The target was a PIN domain-containing protein. Its binding site was a mostly helical surface with adjoining loops, where nonpolar side chains lay among lysines and glutamates.

Target sequence: MEDQDIDYFFDTYAVIEIIAGNSAYHNFTSKPPTITIFNLSEIYFIALKKLGEVKANEIYNEYFQCVVEISEEVLKGAMKFKLENNKKRLSYADCIGYIYSIRNKMKFLTGDKEFRGLKNVEFVK

The starting design was a 68-residue minibinder: QISVWQWFAELAKRAKKLVNASDGSPKALKKVGRKVFNKHVKEGKKLGITDEQVADRVMLVVNFIALQ

In silico complex, binder last:
Amino acid sequence: MEDQDIDYFFDTYAVIEIIAGNSAYHNFTSKPPTITIFNLSEIYFIALKKLGEVKANEIYNEYFQCVVEISEEVLKGAMKFKLENNKKRLSYADCIGYIYSIRNKMKFLTGDKEFRGLKNVEFVK
Amino acid sequence: QISVWQWFAELAKRAKKLVNASDGSPKALKKVGRKVFNKHVKEGKKLGITDEQVADRVMLVVNFIALQ
């Protein structure tokens, strides 16, 4: 039986677009998203700006359960990757999420053109 | 049975469609909220989501979309 076995690490934008009802992400909503505390911080900041603290706390509590731990190896590898691609001005959260996805045999779900065509990337317009 | 995450996404997708079809007025957005609530409350209940939680989620999503 063929089945969806691919796990996705979600960049911050992908989570925000799912909250906003973007149908392009329909195929990626069957499982909980995987994120880090850095993605959660960005999600919370955006929610604070748009909705205020009460509703932002609701979003925080929902997505906190999706947070995975960041190993030293992932963190250091992500910072090396960021430095190697310094001209692209990639966010800390995206670099950490991308390297996490590689090391854990996941795909990095993103709409950021700077990641298009890279290994383990699922690009969504 | 769909997952909680699929339920969230379907609710948000319906809300986006209805908000975009509205004039964006507070009155229209209240009507959108009622429609979205009514479409999703039963499936939410099967997932353990209370009517109050559904209403809170609907209001959150509609406002999030409308304030973009």

All structures and binding outcomes described here came from computation, not from measurement.

In the starting model, the binder's first helix ran along the target from Pro33 to Gly21 and also reached target Glu62, Tyr63 and Cys66. Its third helix faced target Ile16, Ile19 and Ala20, together with the stretch from Lys50 to Glu62. Each round made one or more replacements in the running best, initially the starting design, and was judged against it.

Round 1 combined K16I/F64K, and the predicted effect was strongly negative. Binder Lys16, in the first helix, had rested against target Gly21, while Phe64, in the third, had sat among target Ile16, Ile19, Ala20, Lys50 and Leu51. The variant could not be placed reliably on the target. Putting a charge into that largely nonpolar pocket was a plausible cause, although the two replacements were not tested separately.

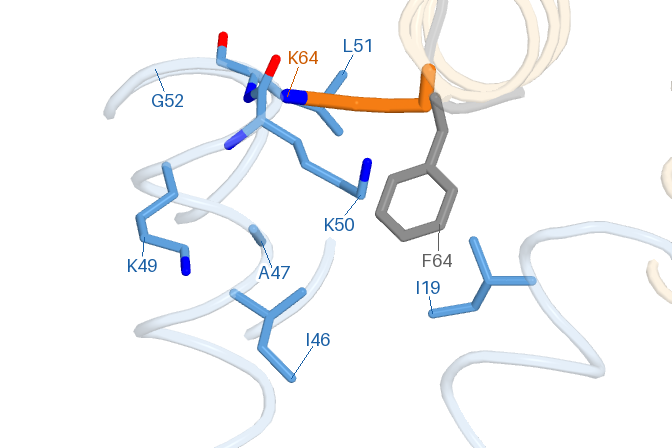
F64K is laid onto the earlier design's pose, with the old side chain gray, the new one orange, and target residues including Ile19, Lys50 and Leu51 blue. Throughout, dashed lines are the polar contacts of just the one model drawn; the text follows the consensus of the predictions, so the two can differ.

In round 2, D56Q/F64L had a negative predicted effect. Glutamine removed the charge of binder Asp56, which lay near the similarly charged target Glu58, and leucine kept position 64 nonpolar but smaller. No dependable binding arrangement emerged, so there were no new contacts to explain the result.

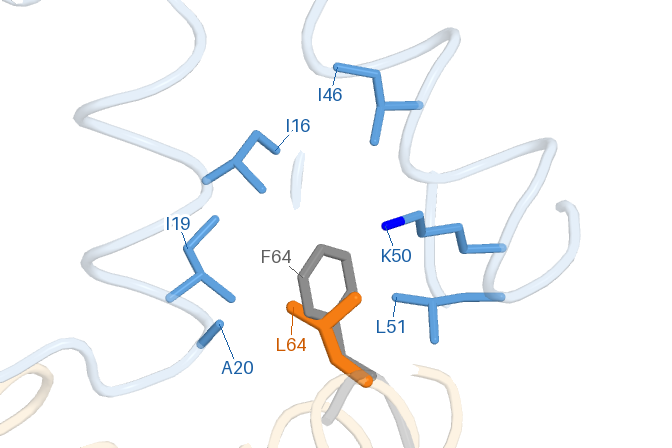
F64L is shown among target Ile16, Ile19, Ala20, Ile46, Lys50 and Leu51.

Round 3 tried N63E, with a strongly positive predicted effect. Asn63, in the binder's third helix, had only grazed target Leu51. Glutamate lay against both Leu51 and Lys55 and formed a salt bridge with the latter. Its extra methylene and negative charge probably supplied the reach and complementarity that asparagine lacked. N63E entered the running best.

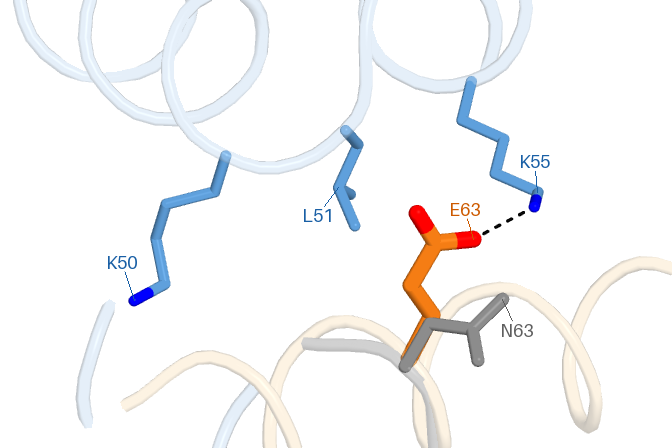
N63E appears beside target Lys50, Leu51 and Lys55.

The predicted effect of D56N/E63I in round 4 was negative. Binder Ile63 still touched target Leu51 and Lys55 but could not make the salt bridge, while the neutral Asn56 hardly met target Glu58. This suggested that charge mattered at position 63 beyond simple contact, though the replacement at 56 may have contributed. The running best kept Asp56 and Glu63.

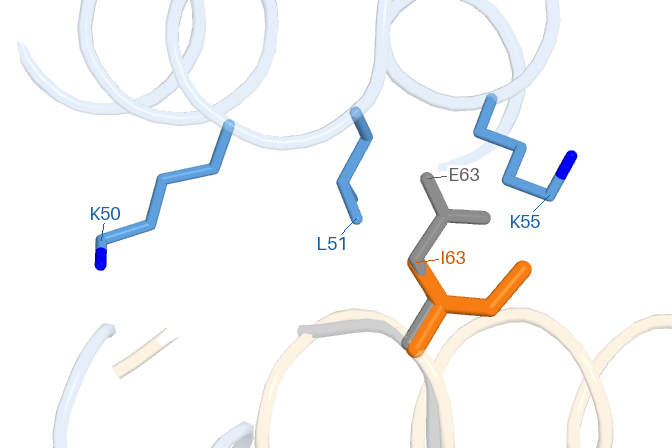
E63I is drawn with target Lys50, Leu51 and Lys55.

Round 5 introduced A12L in the first helix, and its predicted effect was strongly negative. Binder Ala12 had lightly brushed target Ile18, Ile19, Ala20 and Gly21, and with leucine the binder had no reliable placement. Light contact need not mean spare room: the methyl group may have been about all that fitted where the helix passed the target.

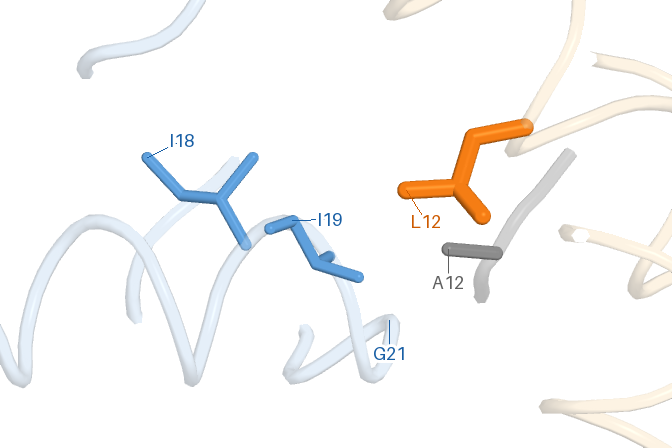
A12L is shown near target Ile18, Ile19 and Gly21.

For K13R, in round 6, the predicted effect was essentially neutral. Lys13, in the binder's first helix, had contacted target Ser23. Arginine also reached Gly21 and His26 and hydrogen-bonded to the histidine, but binder Glu10 lost its own hydrogen bond to that residue. The gain and loss may have cancelled, and the replacement was not kept.

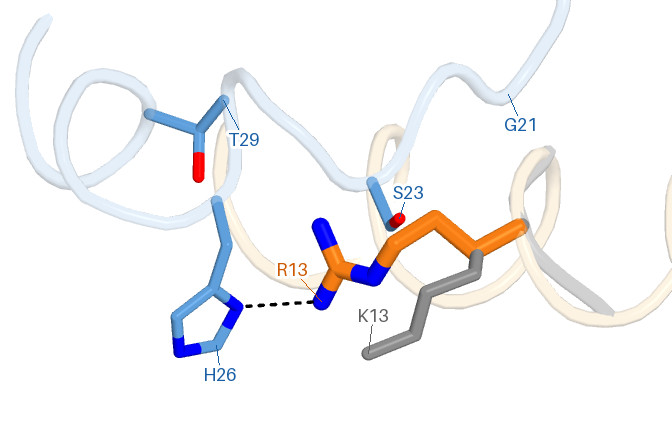
K13R appears with target Gly21, Ser23, His26 and Thr29.

Round 7 made S3Y, which had a negative predicted effect. Ser3, in the loop before the binder's first helix, had hydrogen-bonded to the backbone of target Thr29 and Ser30. Tyrosine found no lasting contact, and binder Trp5 lost touch with target Lys31. Both serine and tyrosine carry a hydroxyl, but tyrosine probably held it too far out to serve the same backbone groups.

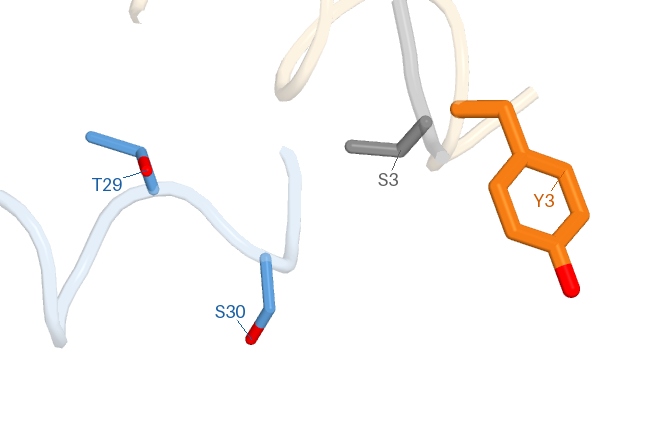
S3Y is drawn beside target Thr29 and Ser30.

K13I followed in round 8, and the predicted effect was strongly positive. Where binder Lys13 had met only target Ser23, isoleucine lay against Gly21, Ser23 and His26. Arginine had reached the same residues without benefit, so the advantage probably came from covering them with a compact, uncharged side chain. K13I was carried forward, even though binder Leu67 lost its backbone hydrogen bond to target Lys50.

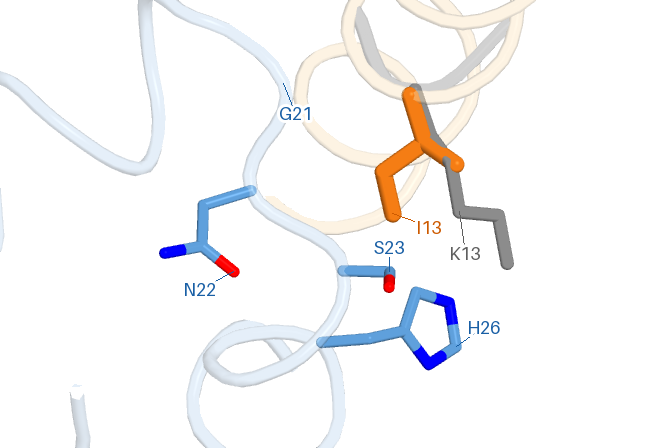
K13I is shown with target Gly21, Asn22, Ser23 and His26.

Round 9 tested F64D alone, with a strongly negative predicted effect. In the running best, the binder's phenyl ring touched target Ile16, Ile19, Ala20, Ile46, Lys50 and Leu51. Aspartate retained only Leu51. A short carboxylate is costly to remove from water, and it presumably left much of this nonpolar pocket empty as well.

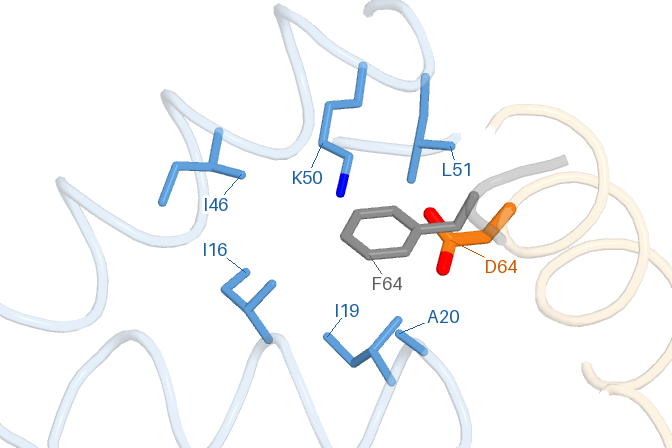
F64D appears among target Ile16, Ile19, Ala20, Ile46, Lys50 and Leu51.

In round 10, the predicted effect of I13V/F64G was strongly negative. Valine trimmed the binder side chain covering target Gly21, Ser23 and His26, while glycine removed the ring from the pocket altogether and is also a poor helix former. The modelled complex was too uncertain to interpret. The previous round made position 64 the likelier cause, but valine's share remained unknown.

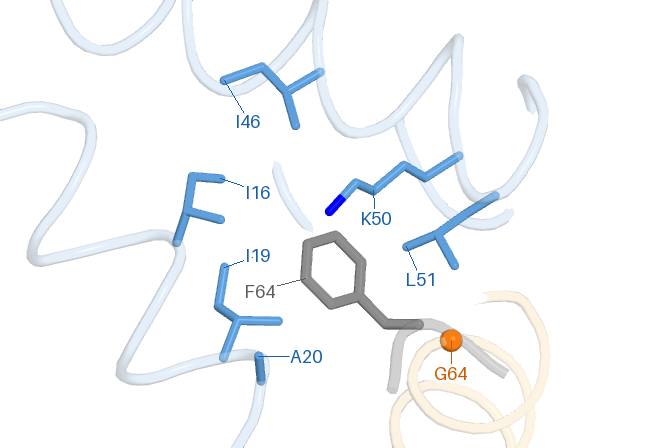
F64G is drawn with target Ile16, Ile19, Ala20, Ile46, Lys50 and Leu51.

Round 11 brought K16W and a negative predicted effect. Tryptophan at binder position 16 rested on target Gly21 just as lysine had, so the contacts did not explain the decline. Possibly the large ring gave up a useful charge without finding any more surface to cover.

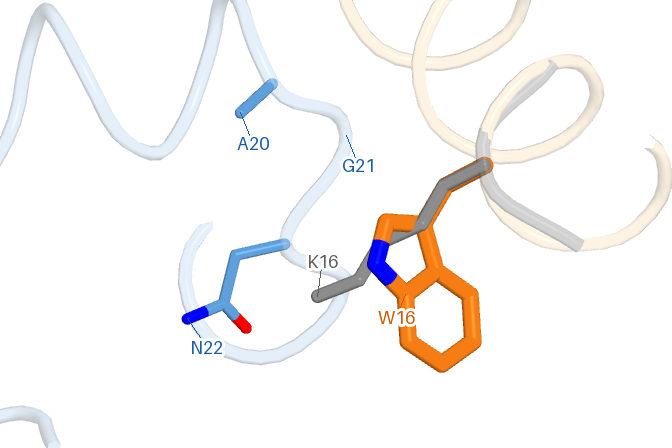
K16W is shown near target Ala20, Gly21 and Asn22.

Round 12 paired K16R/L67N, for a positive predicted effect. Binder Arg16 extended beyond target Gly21 to Ala20 and Asn22, formed a salt bridge with Glu17, and hydrogen-bonded to the Ala20 backbone. In the binder's terminal loop, Leu67 had simply leaned on target Lys50. Asn67 kept that contact, regained the hydrogen bond from its own backbone, and added one to the lysine's backbone. Binder Ser3 lost its bond to target Thr29. Both new side chains are good hydrogen-bond donors and seemed suited to these polar groups, but neither could be credited alone. Both joined the running best.

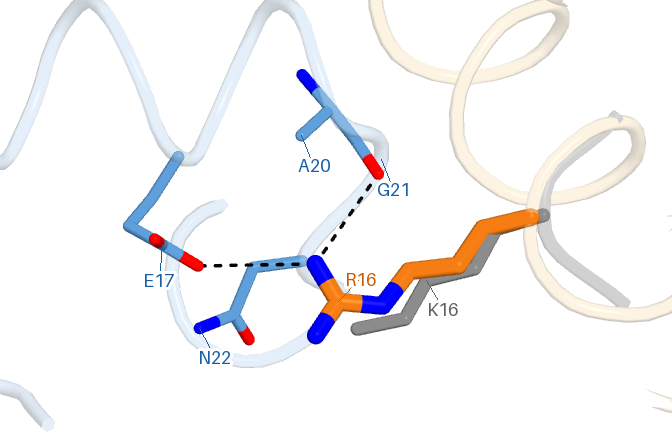
K16R appears with target Glu17, Ala20, Gly21 and Asn22.

With F64I in round 13, the predicted effect was strongly negative. Isoleucine kept target Ile19, Ala20 and Leu51 but no longer reached Ile16, Ile46 or Lys50. Nearby, binder Leu60 came away from target Leu51 and Lys55, and binder Asn67 stopped packing against Lys50, although binder Glu63 gained packing against Lys55. Nonpolar character alone was apparently insufficient, and the long, flat ring may also have helped seat its neighbours.

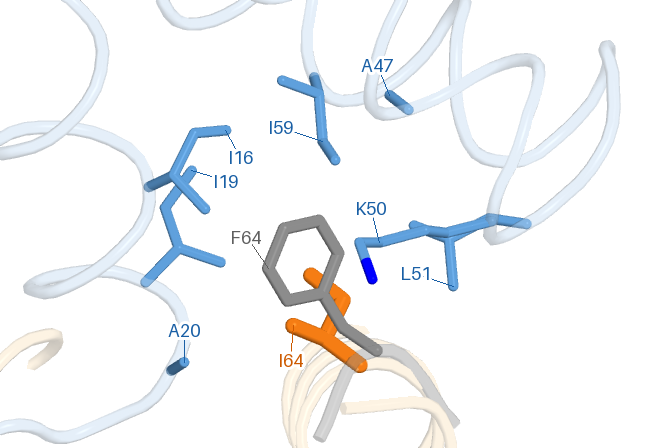
F64I is shown among target residues including Ile16, Ile19, Ala20, Lys50 and Leu51.

Round 14 tried L60M in the third helix, and the predicted effect was roughly neutral. Methionine touched target Leu51, Lys55 and Ile59 as leucine had, consistent with their similar size and nonpolar character. Binder Asn67 lost its packing against target Lys50, and the running best retained leucine.

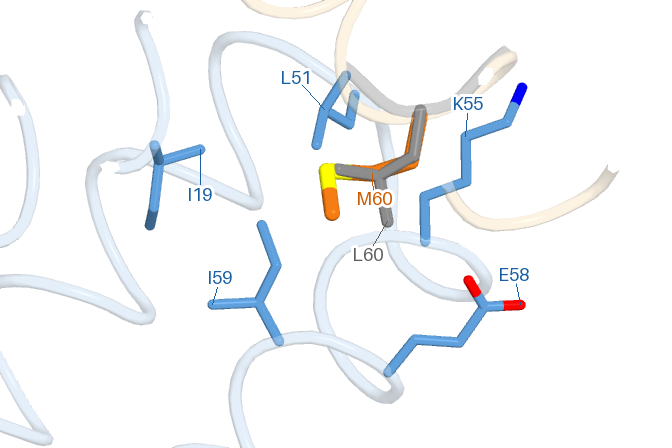
L60M is drawn with target Ile19, Leu51, Lys55, Glu58 and Ile59.

L60Y, in round 15, made little predicted difference. Tyrosine gave up target Leu51, kept Lys55 and Ile59, and reached Glu58 and Glu62, hydrogen-bonding to the latter. Binder Ser3, Asp56 and Arg57 gained contacts, but Arg16 lost its salt bridge to target Glu17 and its contact with Asn22, and binder Trp5 parted from target Glu62. Position 60 seemed to tolerate several large side chains, here by trading one set of interactions for another. Leucine again stayed.

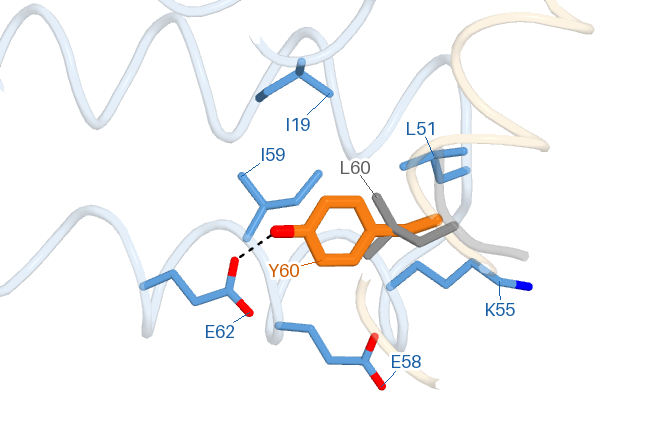
L60Y appears beside target residues including Leu51, Lys55, Glu58, Ile59 and Glu62.

Round 16 made V61M, whose predicted effect was negative. Val61, in the binder's third helix, had scarcely reached target Ile19, whereas methionine lay against it. That added contact did not account for the outcome. The longer, more flexible side chain may have fitted less well within the binder itself.

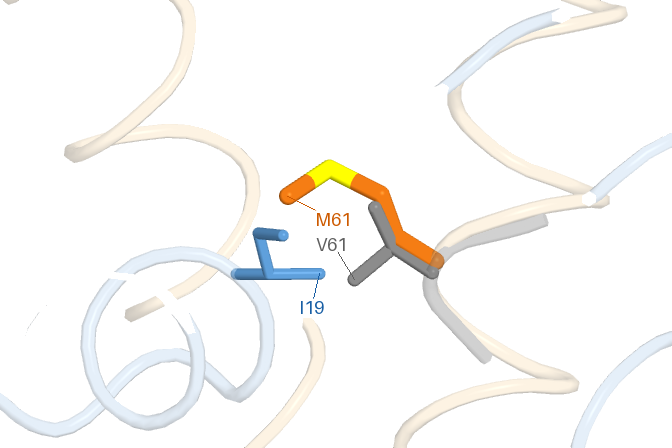
V61M is shown next to target Ile19.

In round 17, W5I produced a negative predicted effect. Trp5, early in the binder's first helix, had spanned target Lys31, Pro32, Pro33, Glu62, Tyr63 and Cys66. Isoleucine met only Thr29, Lys31 and Pro32. Binder Gln6 gained contact with target Ser30, but hydrogen bonds from binder Ser3, Gln6 and Glu10 disappeared. The broad indole probably bridged the target's proline-containing loop and the adjacent helix, steadying this end of the binder.

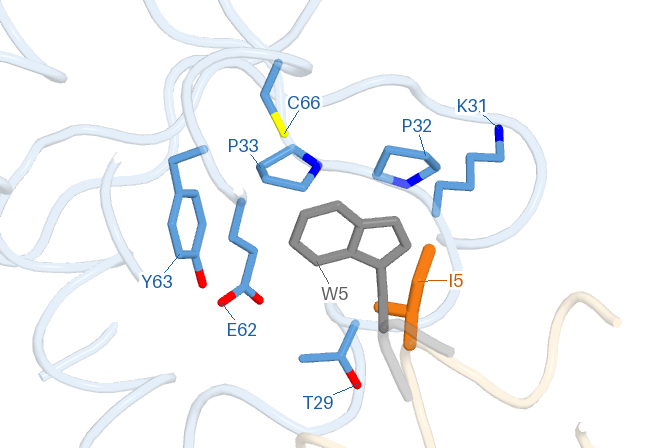
W5I is drawn with target residues including Lys31, Pro32, Pro33, Tyr63 and Cys66.

Round 18 combined F8S/F64H, and the predicted effect was strongly negative. Phe8, in the binder's first helix, had been touching target Ile19, whereas serine made no persistent contact. Binder His64 hydrogen-bonded to the backbone of target Ile16, but its packing shrank to Ile19, Ala20 and Leu51. Binder Asn67 also lost part of its hold on target Lys50, while binder Gln6 and Glu63 gained some packing. A smaller, more polar ring probably suited the pocket poorly, although F8S could have shared responsibility.

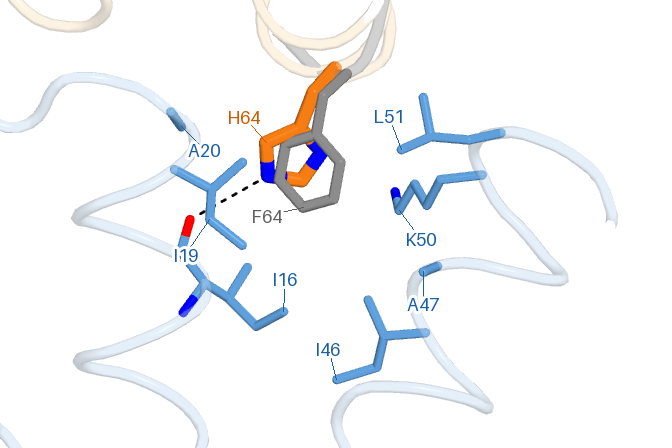
F64H appears among target residues including Ile16, Ile19, Ala20, Lys50 and Leu51.

Round 19 tested F8K, with a positive predicted effect. Binder position 8 exchanged its contact with target Ile19 for packing and a salt bridge with target Glu62, and binder Leu60 gained contact with target Glu58. Lysine's long chain and terminal charge plausibly suited this acidic stretch better than a phenyl ring, offering a pairing that serine could not. The replacement was kept.

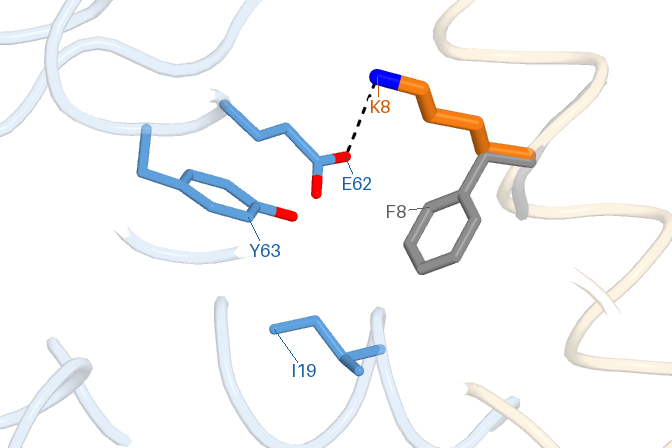
F8K is shown with target Ile19, Glu62 and Tyr63.

The best design overall carried F8K/K13I/K16R/N63E/L67N, and their combined predicted effect relative to the start was strongly positive.

Final sequence: QISVWQWKAELAIRARKLVNASDGSPKALKKVGRKVFNKHVKEGKKLGITDEQVADRVMLVVEFIANQ

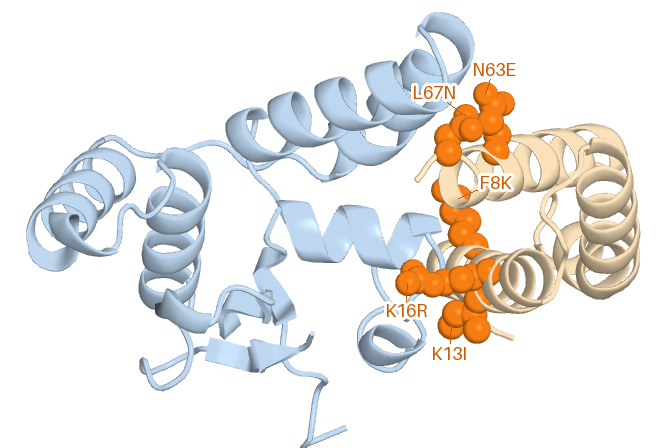
The whole final complex is shown with the target pale blue, the binder pale orange, and side chains that differ from the start as orange spheres.

Taken together, the predictions favored a binder with two aromatic anchors. Phe64 filled the pocket around target Ile16, Ile19, Ala20 and Leu51, and every variant that replaced it fared worse. Trp5 spread from target Pro32 and Pro33 to Tyr63 and Cys66. A compact nonpolar isoleucine was preferred at binder position 13, while position 60 accepted leucine, methionine or tyrosine about equally.

Around those anchors, the predictions favored complementary charges: binder Glu63 opposite target Lys55, and binder Lys8 joining Arg57 at target Glu62. Binder Arg16 and Asn67, favored as a pair, supplied polar contacts to target Glu17, Ala20 and Lys50, and a small serine at binder position 3 suited the target backbone at Ser30. The predictions argued against shrinking either anchor, putting a charge at position 64, or adding bulk through tyrosine at 3, leucine at 12, tryptophan at 16 or methionine at 61.